Our target is an ArsR family transcriptional regulator from Nitrosotalea: MDRTSEIVNIIEKNPGIKFREIMRETGLKNGVLSYHTRKLEENGVVKIDRKSGETRFYPLFVTEKESVLISSLRRDTQRQILLALLQNSPLAFNDLVGLVKKAPSTVSTFLSKLVEDDIIEIKIMELRKTYSLKNPDMVREIIEKYNPVLLERTAYNFADTFANL

Our starting design is a 70-residue minibinder: MSRKEELAQARAELERRWRARMRQILEEPDPGETEAEADAKLRELNRAFVRAQSELERLEEEAEEEERRQ

In silico complex, binder last:
């Protein structure tokens, strides 16, 4: 497999992967990888997201909606919220705080971001706000396809167990 | 077959055709083909893929919204 195909394959298997992570996977030095990724972007083979102050790489077939979801799944608190809602839905705020085990203000902040990103929705049930996934099938498909690789490299712990259920 | 299932099959078919053509361009260049000509083929293919994928995404969103209203 030549270097271009190797880089494309790594990005396809690890959507949202960072430049330095590709360097570690391939052993390529900065200049060589920079040349190849620039060519791939120019030819439309990969997409590069630079919005969050981090450069992340996506395969062309990952849609904009999917890339936003993948980005959220790569972040610890947002991932925990999404997994909780996938397994138990709908949930009230206090239920989420108990399951995610983060400060209430942290959970509130990331719930608002997930609503803004159109990943989750709010419903008012019996005078209480509840949260649910807007497209649970899409979330399930993304997690099943990419779950082992969506975690930061230093913290793989639950993904394989969840994928085998 | 439901509308949602038809769209999922159309997406899978689009991705299969796109991947086959990508492989052909990258691994089986025409005799005498320049790098610039191969790059142009990739750009055209990938623009067409993005347009088709965007249309499918729009239709999938419409099907999801209609299902939620029923």
């Amino acid at each position: 497999m030549d270097r271009t195909s190797e880089i494309v394959n790594i990005i396809e298997k690890n959507p949202g992967i960072k430049f330095r992570e590709i360097m570690r996977e391939t052993g390529l030095k900065n200049g060589v990888l920079s040349y190849h990724t620039r060519k791939l972007e120019e030819n439309g083979v990969v997409k590069i997201d630079r919005k969050s102050g981090e450069t992340r790489f996506y395969p062309l077939f990952v849609t904009e909606k999917e890339s936003v979801l993948i980005s959220s799944l790569r972040r610890d608190t947002q991932r925990q919220i999404l997994l909780a809602l996938l397994q138990n839905s709908p949930l009230a705020f206090n239920d989420l705080v108990g399951l995610v085990k983060k400060a209430p203000s942290t959970v509130s902040t990331f719930l608002s971001k997930l609503v803004e990103d159109d990943i989750i929705e709010i419903k008012i049930m019996e005078l209480r706000k509840t949260y649910s996934l807007k497209n649970p099938d899409m979330v399930r498909e993304i997690i099943e396809k990419y779950n082992p690789v969506l975690l930061e490299r230093t913290a793989y712990n639950f993904a394989d167990t969840f994928a085998n259920l | 077959m439901s509308r949602k299932e038809e769209l999922a099959q159309a997406r899978a078919e689009l991705e299969r055709r796109w991947r086959a053509r990508m492989r052909q361009i990258l691994e089986e260049p025409d005799p005498g083909e320049t790098e610039a000509e191969a790059d142009a083929k990739l750009r055209e293919l990938n623009r067409a893929f993005v347009r088709a994928q965007s249309e499918l995404e729009r239709l999938e969103e419409e099907a999801e919204e209609e299902e939620r209203r029923q």

The binder lays two helices across the target. In the middle of the site, target loops present hydrophobic Val45, Leu60 and Phe61, next to Asn43 and Gly44. Around them lie charged target residues, including Glu12, Lys39, Lys65 and Asp137.

Every structure and binding effect here is computed, not measured. We make each trial on the best design so far, which we call the reference, and compare the two.

## Trial 1: Positions 4, 39 and 57

We begin with p.Lys4Arg/p.Asp39Gln/p.Glu57Asp. On the binder's first helix, Lys4 forms a salt bridge with target Asp137. On its second, Asp39 pairs with target Lys39 and hydrogen bonds to target Asn43, while Glu57 rests against target Lys65.

Introducing these mutations is predicted to lower binding sharply, so we keep the starting design. The variant cannot be placed reliably on the target. Losing the charge at position 39 is a plausible cause, but we cannot separate the three changes.

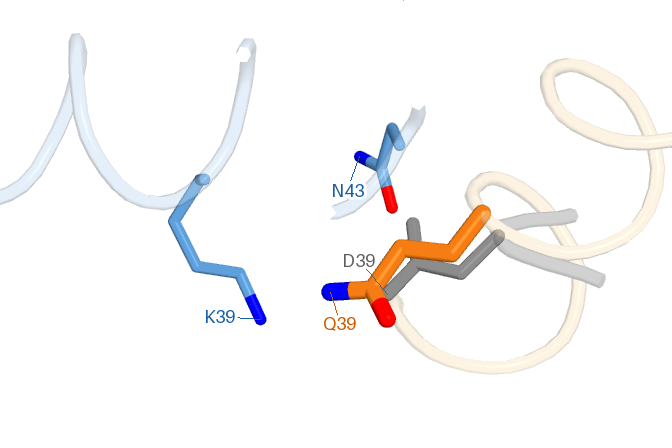
Here is p.Asp39Gln beside target Lys39 and Asn43, with the old side chain gray, the new one orange and target residues blue. Dashes in these pictures mark polar contacts in a single prediction; the description keeps to bonds found in a majority of the models.

## Trial 2: Position 61

With p.Glu61Asp, we shorten a second-helix side chain that lies against target Lys65 and forms a salt bridge with it.

Predicted binding is essentially preserved, and the reference stays. Aspartate still makes the bridge, which suggests that either length will do here.

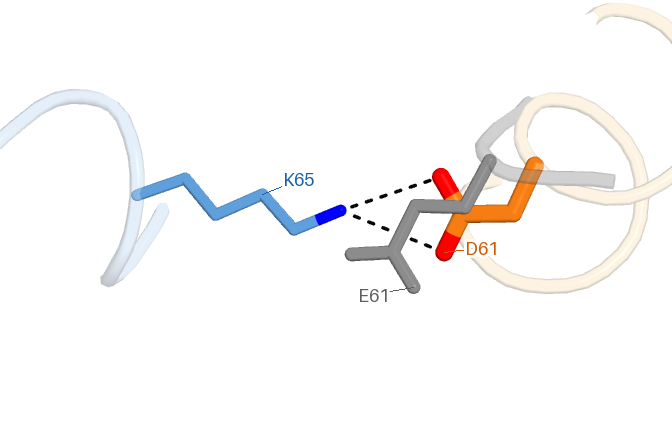
We see p.Glu61Asp with target Lys65.

## Trial 3: Position 18

Now take p.Trp18Tyr. This first-helix tryptophan sits against target Leu60 and Phe61.

The variant is expected to gain affinity, and it becomes the reference. Tyrosine keeps those contacts. Elsewhere, binder Glu15 and Arg23 gain salt bridges to target Lys145 and Glu12 respectively, and binder Met22 reaches target Val8, although binder Arg43 loses its hydrogen bond to target Asn43. The smaller ring may let the helix settle more favorably.

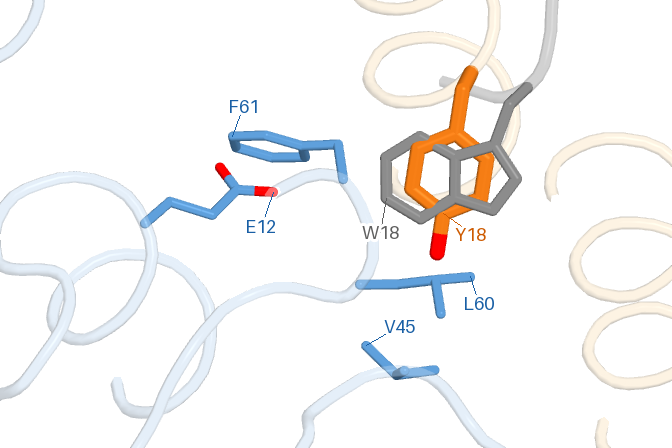
This is p.Trp18Tyr among target Glu12, Val45, Leu60 and Phe61.

## Trial 4: Position 49

Binder Phe49 meets target Leu60 and Phe61 from the second helix. What happens with p.Phe49Met?

Introducing it lowers computed binding greatly, and we discard it. Methionine touches the same partners, so the contacts alone do not explain the drop. Perhaps a rigid ring covers this patch better than a flexible chain.

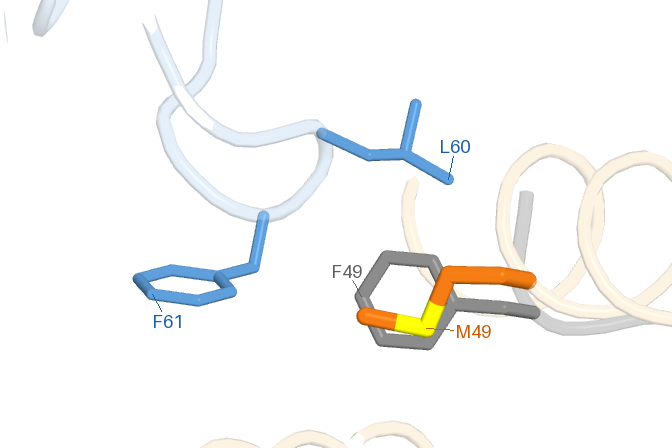
Target Leu60 and Phe61 appear beside p.Phe49Met.

## Trial 5: Position 15

Next comes p.Glu15Trp. The glutamate, on the first helix, leans on target Phe61 and pairs with target Lys145.

Modelled binding is severely impaired, so glutamate stays. Tryptophan touches target Phe61 but gives up the salt bridge. Binder Tyr18 and Arg19 also lose touch with that phenylalanine, and binder Arg23 parts from target Glu12. The bulky ring probably crowds its neighbors.

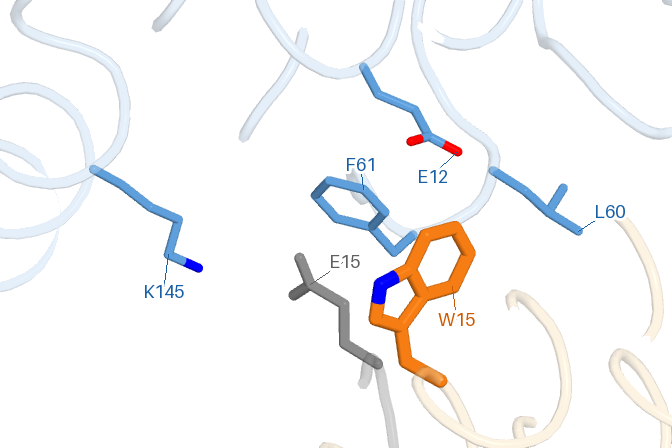
Here p.Glu15Trp appears with target Glu12, Leu60, Phe61 and Lys145.

## Trial 6: Position 26

Further along that helix, p.Leu26Phe enlarges a residue that only grazes target Asp2, Thr4, Ser5 and Val8.

The variant is predicted to lose affinity, and we set it aside. Phenylalanine does settle against target Thr4 and Val8, but binder Glu27 loses its packing with target Ser5. The added bulk may disturb more than it contributes.

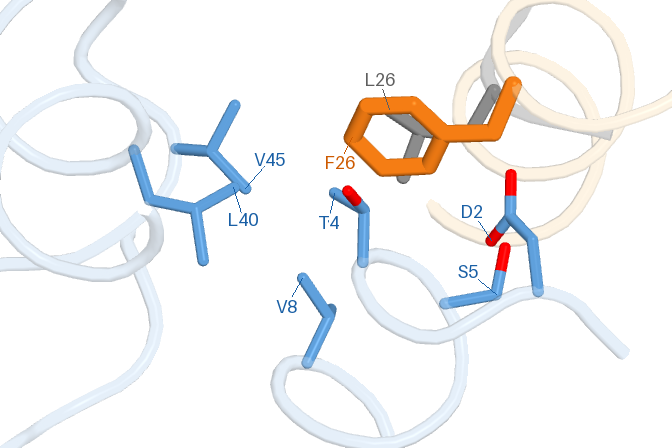
We see p.Leu26Phe near target Asp2, Thr4, Ser5 and Val8.

## Trial 7: Position 11

With p.Arg11Asp, we reverse a charge on the first helix. The arginine makes only glancing contact with target Thr63.

Introducing it is expected to lower binding drastically, so we keep arginine. No dependable bound arrangement emerges. The faint original contact cannot explain this, though repulsion from acidic target residues such as Glu66 might.

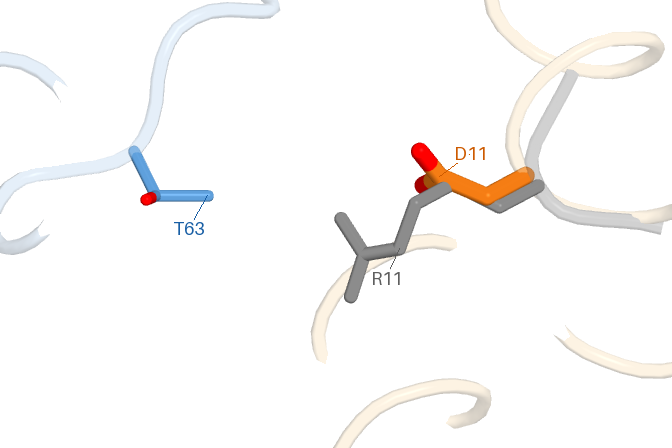
The p.Arg11Asp variant is overlaid on the reference's pose, beside target Thr63.

## Trial 8: Position 55

Another charge reversal, p.Glu55Arg, falls on a second-helix residue with no lasting target contact.

Computed binding is roughly preserved, and the reference is unchanged. Arginine finds no steady partner either, presumably because this position lies outside the interface.

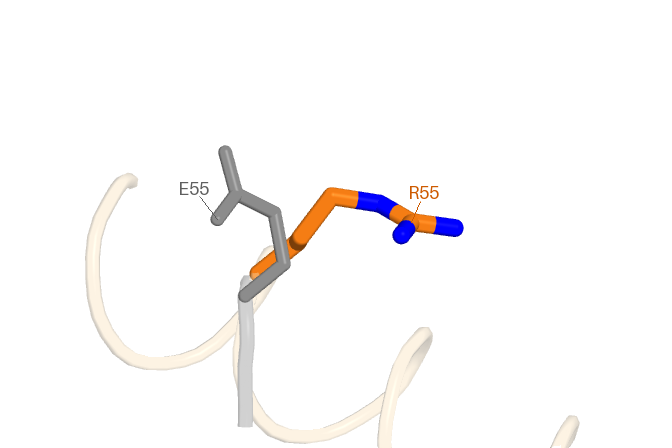
This is p.Glu55Arg, with no target residue near enough to draw.

## Trial 9: Position 27

Consider p.Glu27Ile. This first-helix glutamate touches target Ser5 and hydrogen bonds to it.

The variant is predicted to keep about the reference's affinity, and we do not adopt it. Isoleucine retains the contact without the bond. Binder Arg23 and Leu26 gain contacts while binder Tyr18 and Met22 lose some, so the changes may cancel.

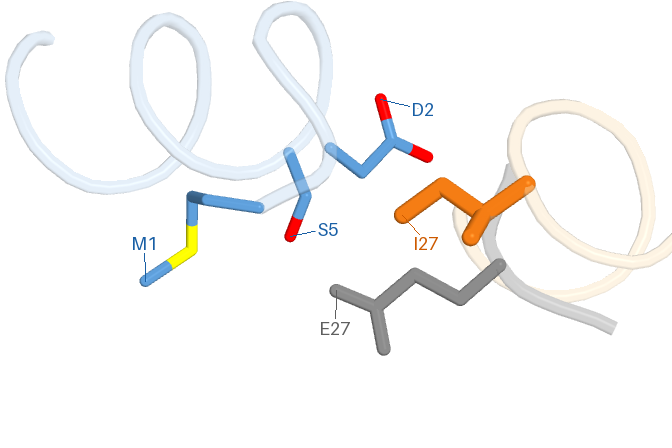
Target Met1, Asp2 and Ser5 are drawn with p.Glu27Ile.

## Trial 10: Position 50

On the second helix, p.Val50Ser replaces a valine resting on target Leu60.

Introducing it lowers predicted binding, and valine stays. Serine hardly reaches the leucine, so the likely cost in this design is lost hydrophobic contact.

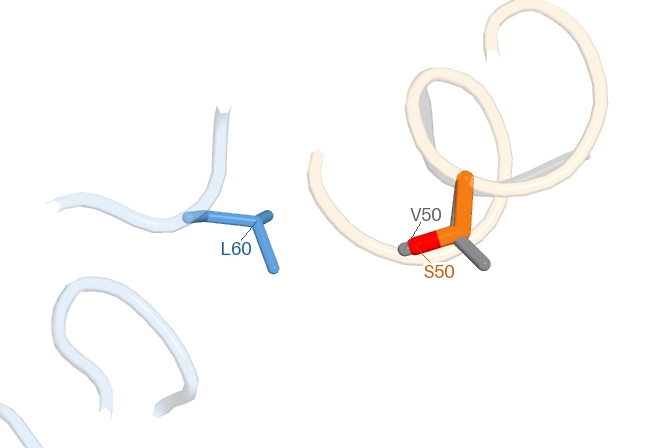
Here is p.Val50Ser beside target Leu60.

## Trial 11: Position 46

One turn away, we try p.Asn46Ser. The asparagine hydrogen bonds to the backbone of target Asn43 and Gly44, and lies against target Gly44 and Leu60.

Modelled binding is improved, and this becomes the reference. Serine gives up the leucine contact but keeps the backbone bonds, while binder Glu35 and Arg43 gain hydrogen bonds to target Tyr35 and Asn43 respectively. A shorter polar side chain may fit more comfortably against this loop.

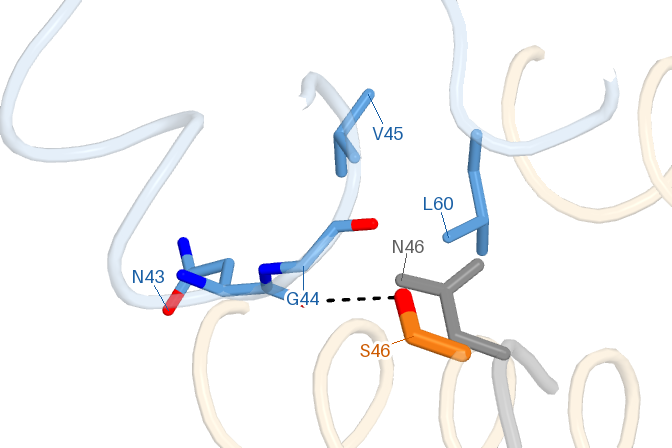
We see p.Asn46Ser with target Asn43, Gly44, Val45 and Leu60.

## Trial 12: Position 27

With p.Glu27Asp, we shorten the glutamate that touches and hydrogen bonds to target Ser5.

The variant is expected to keep roughly the same affinity, so the reference stands. Aspartate holds the bond but loses the packing, and binder Arg23 now bonds to that serine too. Length seems to matter little here.

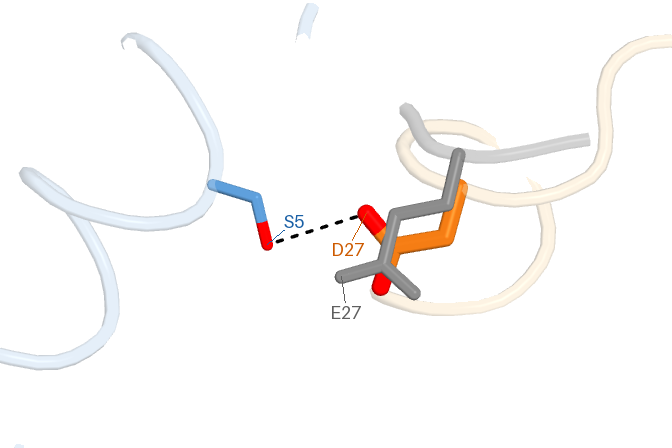
This is p.Glu27Asp next to target Ser5.

## Trial 13: Position 53

Now for p.Gln53Asp. From the second helix, the glutamine hydrogen bonds to the backbone of target Phe61.

Introducing it is predicted to lower binding steeply, and we drop it. The variant's placement is too uncertain to read contacts from. Aspartate is shorter, charged and unable to donate a hydrogen bond, so it may leave that backbone unsatisfied.

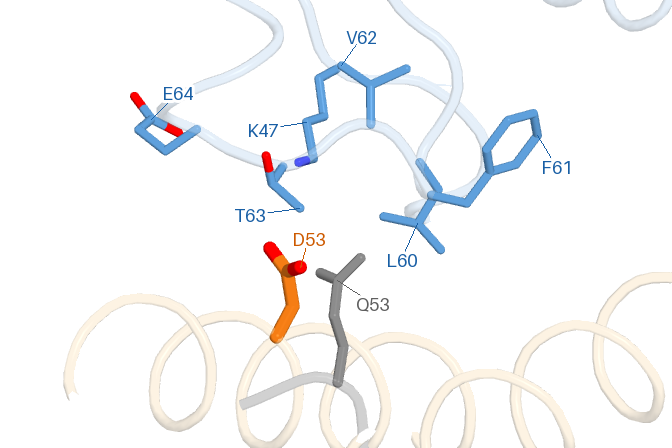
Here p.Gln53Asp appears with target Lys47 and the stretch from Leu60 to Glu64.

## Trial 14: Position 15

With p.Glu15Ile, we return to the glutamate that contacts target Phe61 and Lys145.

Computed binding is about preserved, and the reference stays. Isoleucine keeps the phenylalanine contact without the salt bridge. Binder Arg11 gains a bridge to target Glu66, while binder Gln53 loses its backbone bond. The bridge from position 15 thus looks dispensable, pointing to bulk as tryptophan's problem.

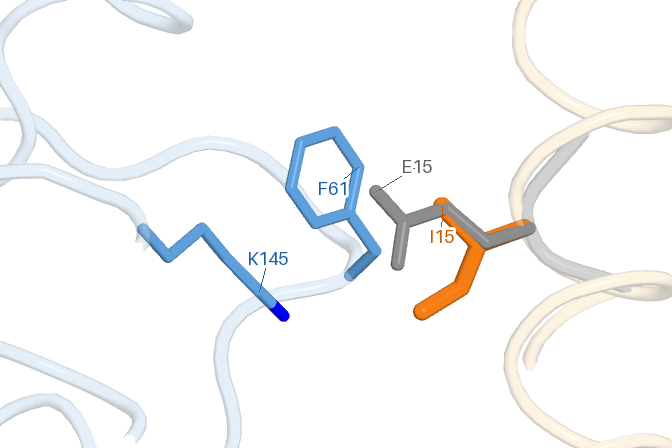
Target Phe61 and Lys145 are shown with p.Glu15Ile.

## Trial 15: Position 46

Next, p.Ser46Trp replaces the serine bonded to the backbone of target Asn43 and Gly44.

The variant is predicted to lose a great deal of affinity, so serine stays. We get no trustworthy complex. Most likely, a large ring has no room so close to the target's backbone.

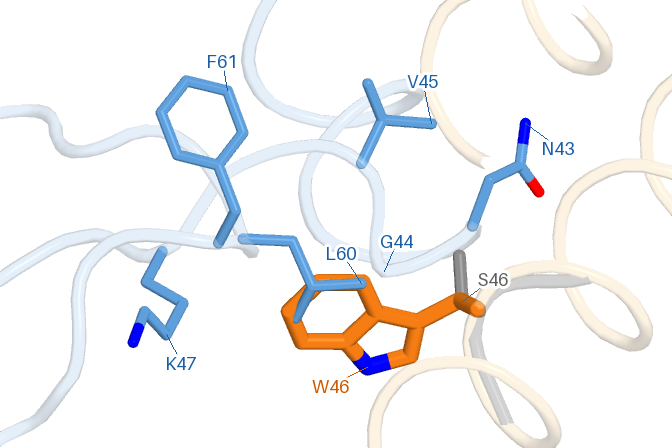
The p.Ser46Trp variant is overlaid on the reference's pose, among target Asn43, Gly44, Val45, Lys47, Leu60 and Phe61.

## Trial 16: Position 18

With p.Tyr18Met, we exchange the tyrosine lying against target Leu60 and Phe61.

Introducing it lowers modelled binding, and we retain tyrosine. Methionine keeps only the leucine contact, and binder Val50 loses its own contact with that leucine. A ring seems better at spanning the patch.

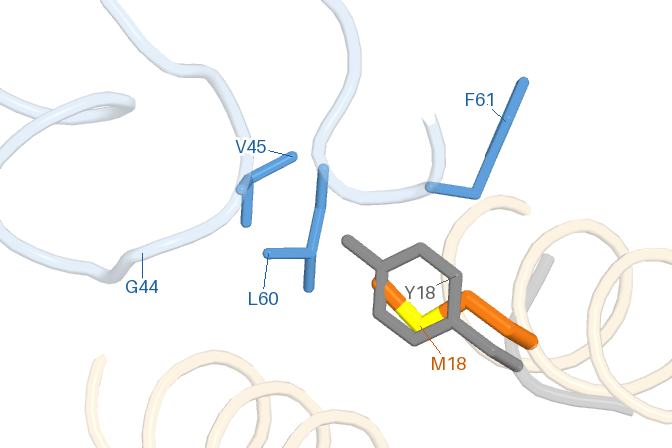
We see p.Tyr18Met with target Gly44, Val45, Leu60 and Phe61.

## Trial 17: Positions 27, 53 and 57

Here we combine p.Glu27Asp/p.Gln53His/p.Glu57Val. Binder Glu27 bonds to target Ser5, binder Gln53 bonds to the backbone of target Phe61, and binder Glu57 currently has no steady partner.

Predicted binding is broadly preserved, and none is carried forward. Aspartate keeps its bond, histidine rests on target Phe61 without the backbone bond, and valine meets target Thr63. Binder Glu61 also pairs with target Lys65. These gains may offset the lost bond.

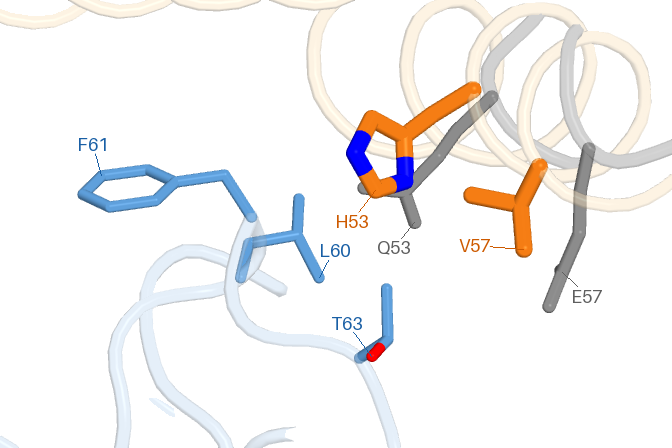
This is p.Gln53His/p.Glu57Val beside target Leu60, Phe61 and Thr63.

## Trial 18: Positions 15, 50 and 60

Now consider p.Glu15Ile/p.Val50Ser/p.Glu60Ile. Binder Glu15 contacts target Phe61 and Lys145, binder Val50 rests on target Leu60, and binder Glu60, on the second helix, has no persistent contact.

The variant is expected to gain affinity, and it becomes the reference. In the binder, Ile15 lies against target Phe61, Ser50 only brushes target Leu60, and Ile60 remains unengaged. Binder Arg11 gains a hydrogen bond to the backbone of target Phe61 and a salt bridge with target Glu66, and binder Lys4 pairs with target Asp137.

These polar contacts may account for the gain, but we cannot credit any one mutation. Alone, p.Glu15Ile is neutral, p.Val50Ser is unfavorable in an earlier reference, and p.Glu60Ile is untested.

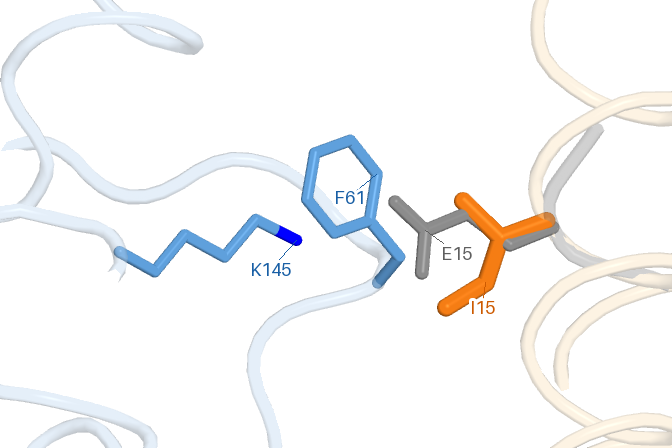
Here is p.Glu15Ile with target Phe61 and Lys145.

## What this target asks of a binder

That reference is our best design, with predicted binding far better than at the start. It carries p.Glu15Ile/p.Trp18Tyr/p.Asn46Ser/p.Val50Ser/p.Glu60Ile, and its interface is modelled with confidence.

Its sequence is: MSRKEELAQARAELIRRYRARMRQILEEPDPGETEAEADAKLRELSRAFSRAQSELERLIEEAEEEERRQ

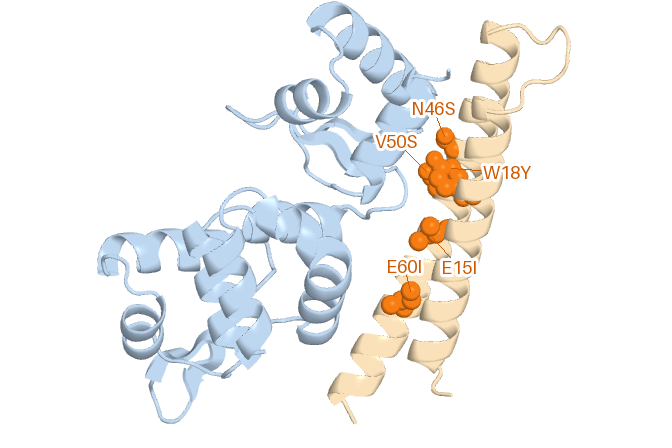
The whole complex shows the target in pale blue and the binder in pale orange, with side chains that differ from the start as orange spheres.

The predictions favor aromatic rings against target Leu60 and Phe61: tyrosine at binder position 18 and phenylalanine at 49. Beside them, position 15 accepts glutamate or isoleucine. They also favor polar side chains matched to the target's backbone, with a small serine at 46 for target Asn43 and Gly44, and glutamine at 53 for target Phe61, although histidine is tolerated there in one combination.

Around that center, the favored design matches charges. Binder Arg11 faces target Glu66, binder Arg19 and Arg23 face target Glu12, and binder Glu35 and Asp39 face target Lys39. Of these positions, only 11 is tested alone. Binder positions 27, 55 and 61 tolerate the changes we try, while serine at 50 appears to depend on its company.

In the binder, the predictions argue against methionine in place of either central ring, aspartate at 11 or 53, and added bulk in the form of phenylalanine at 26 or tryptophan at 15 or 46.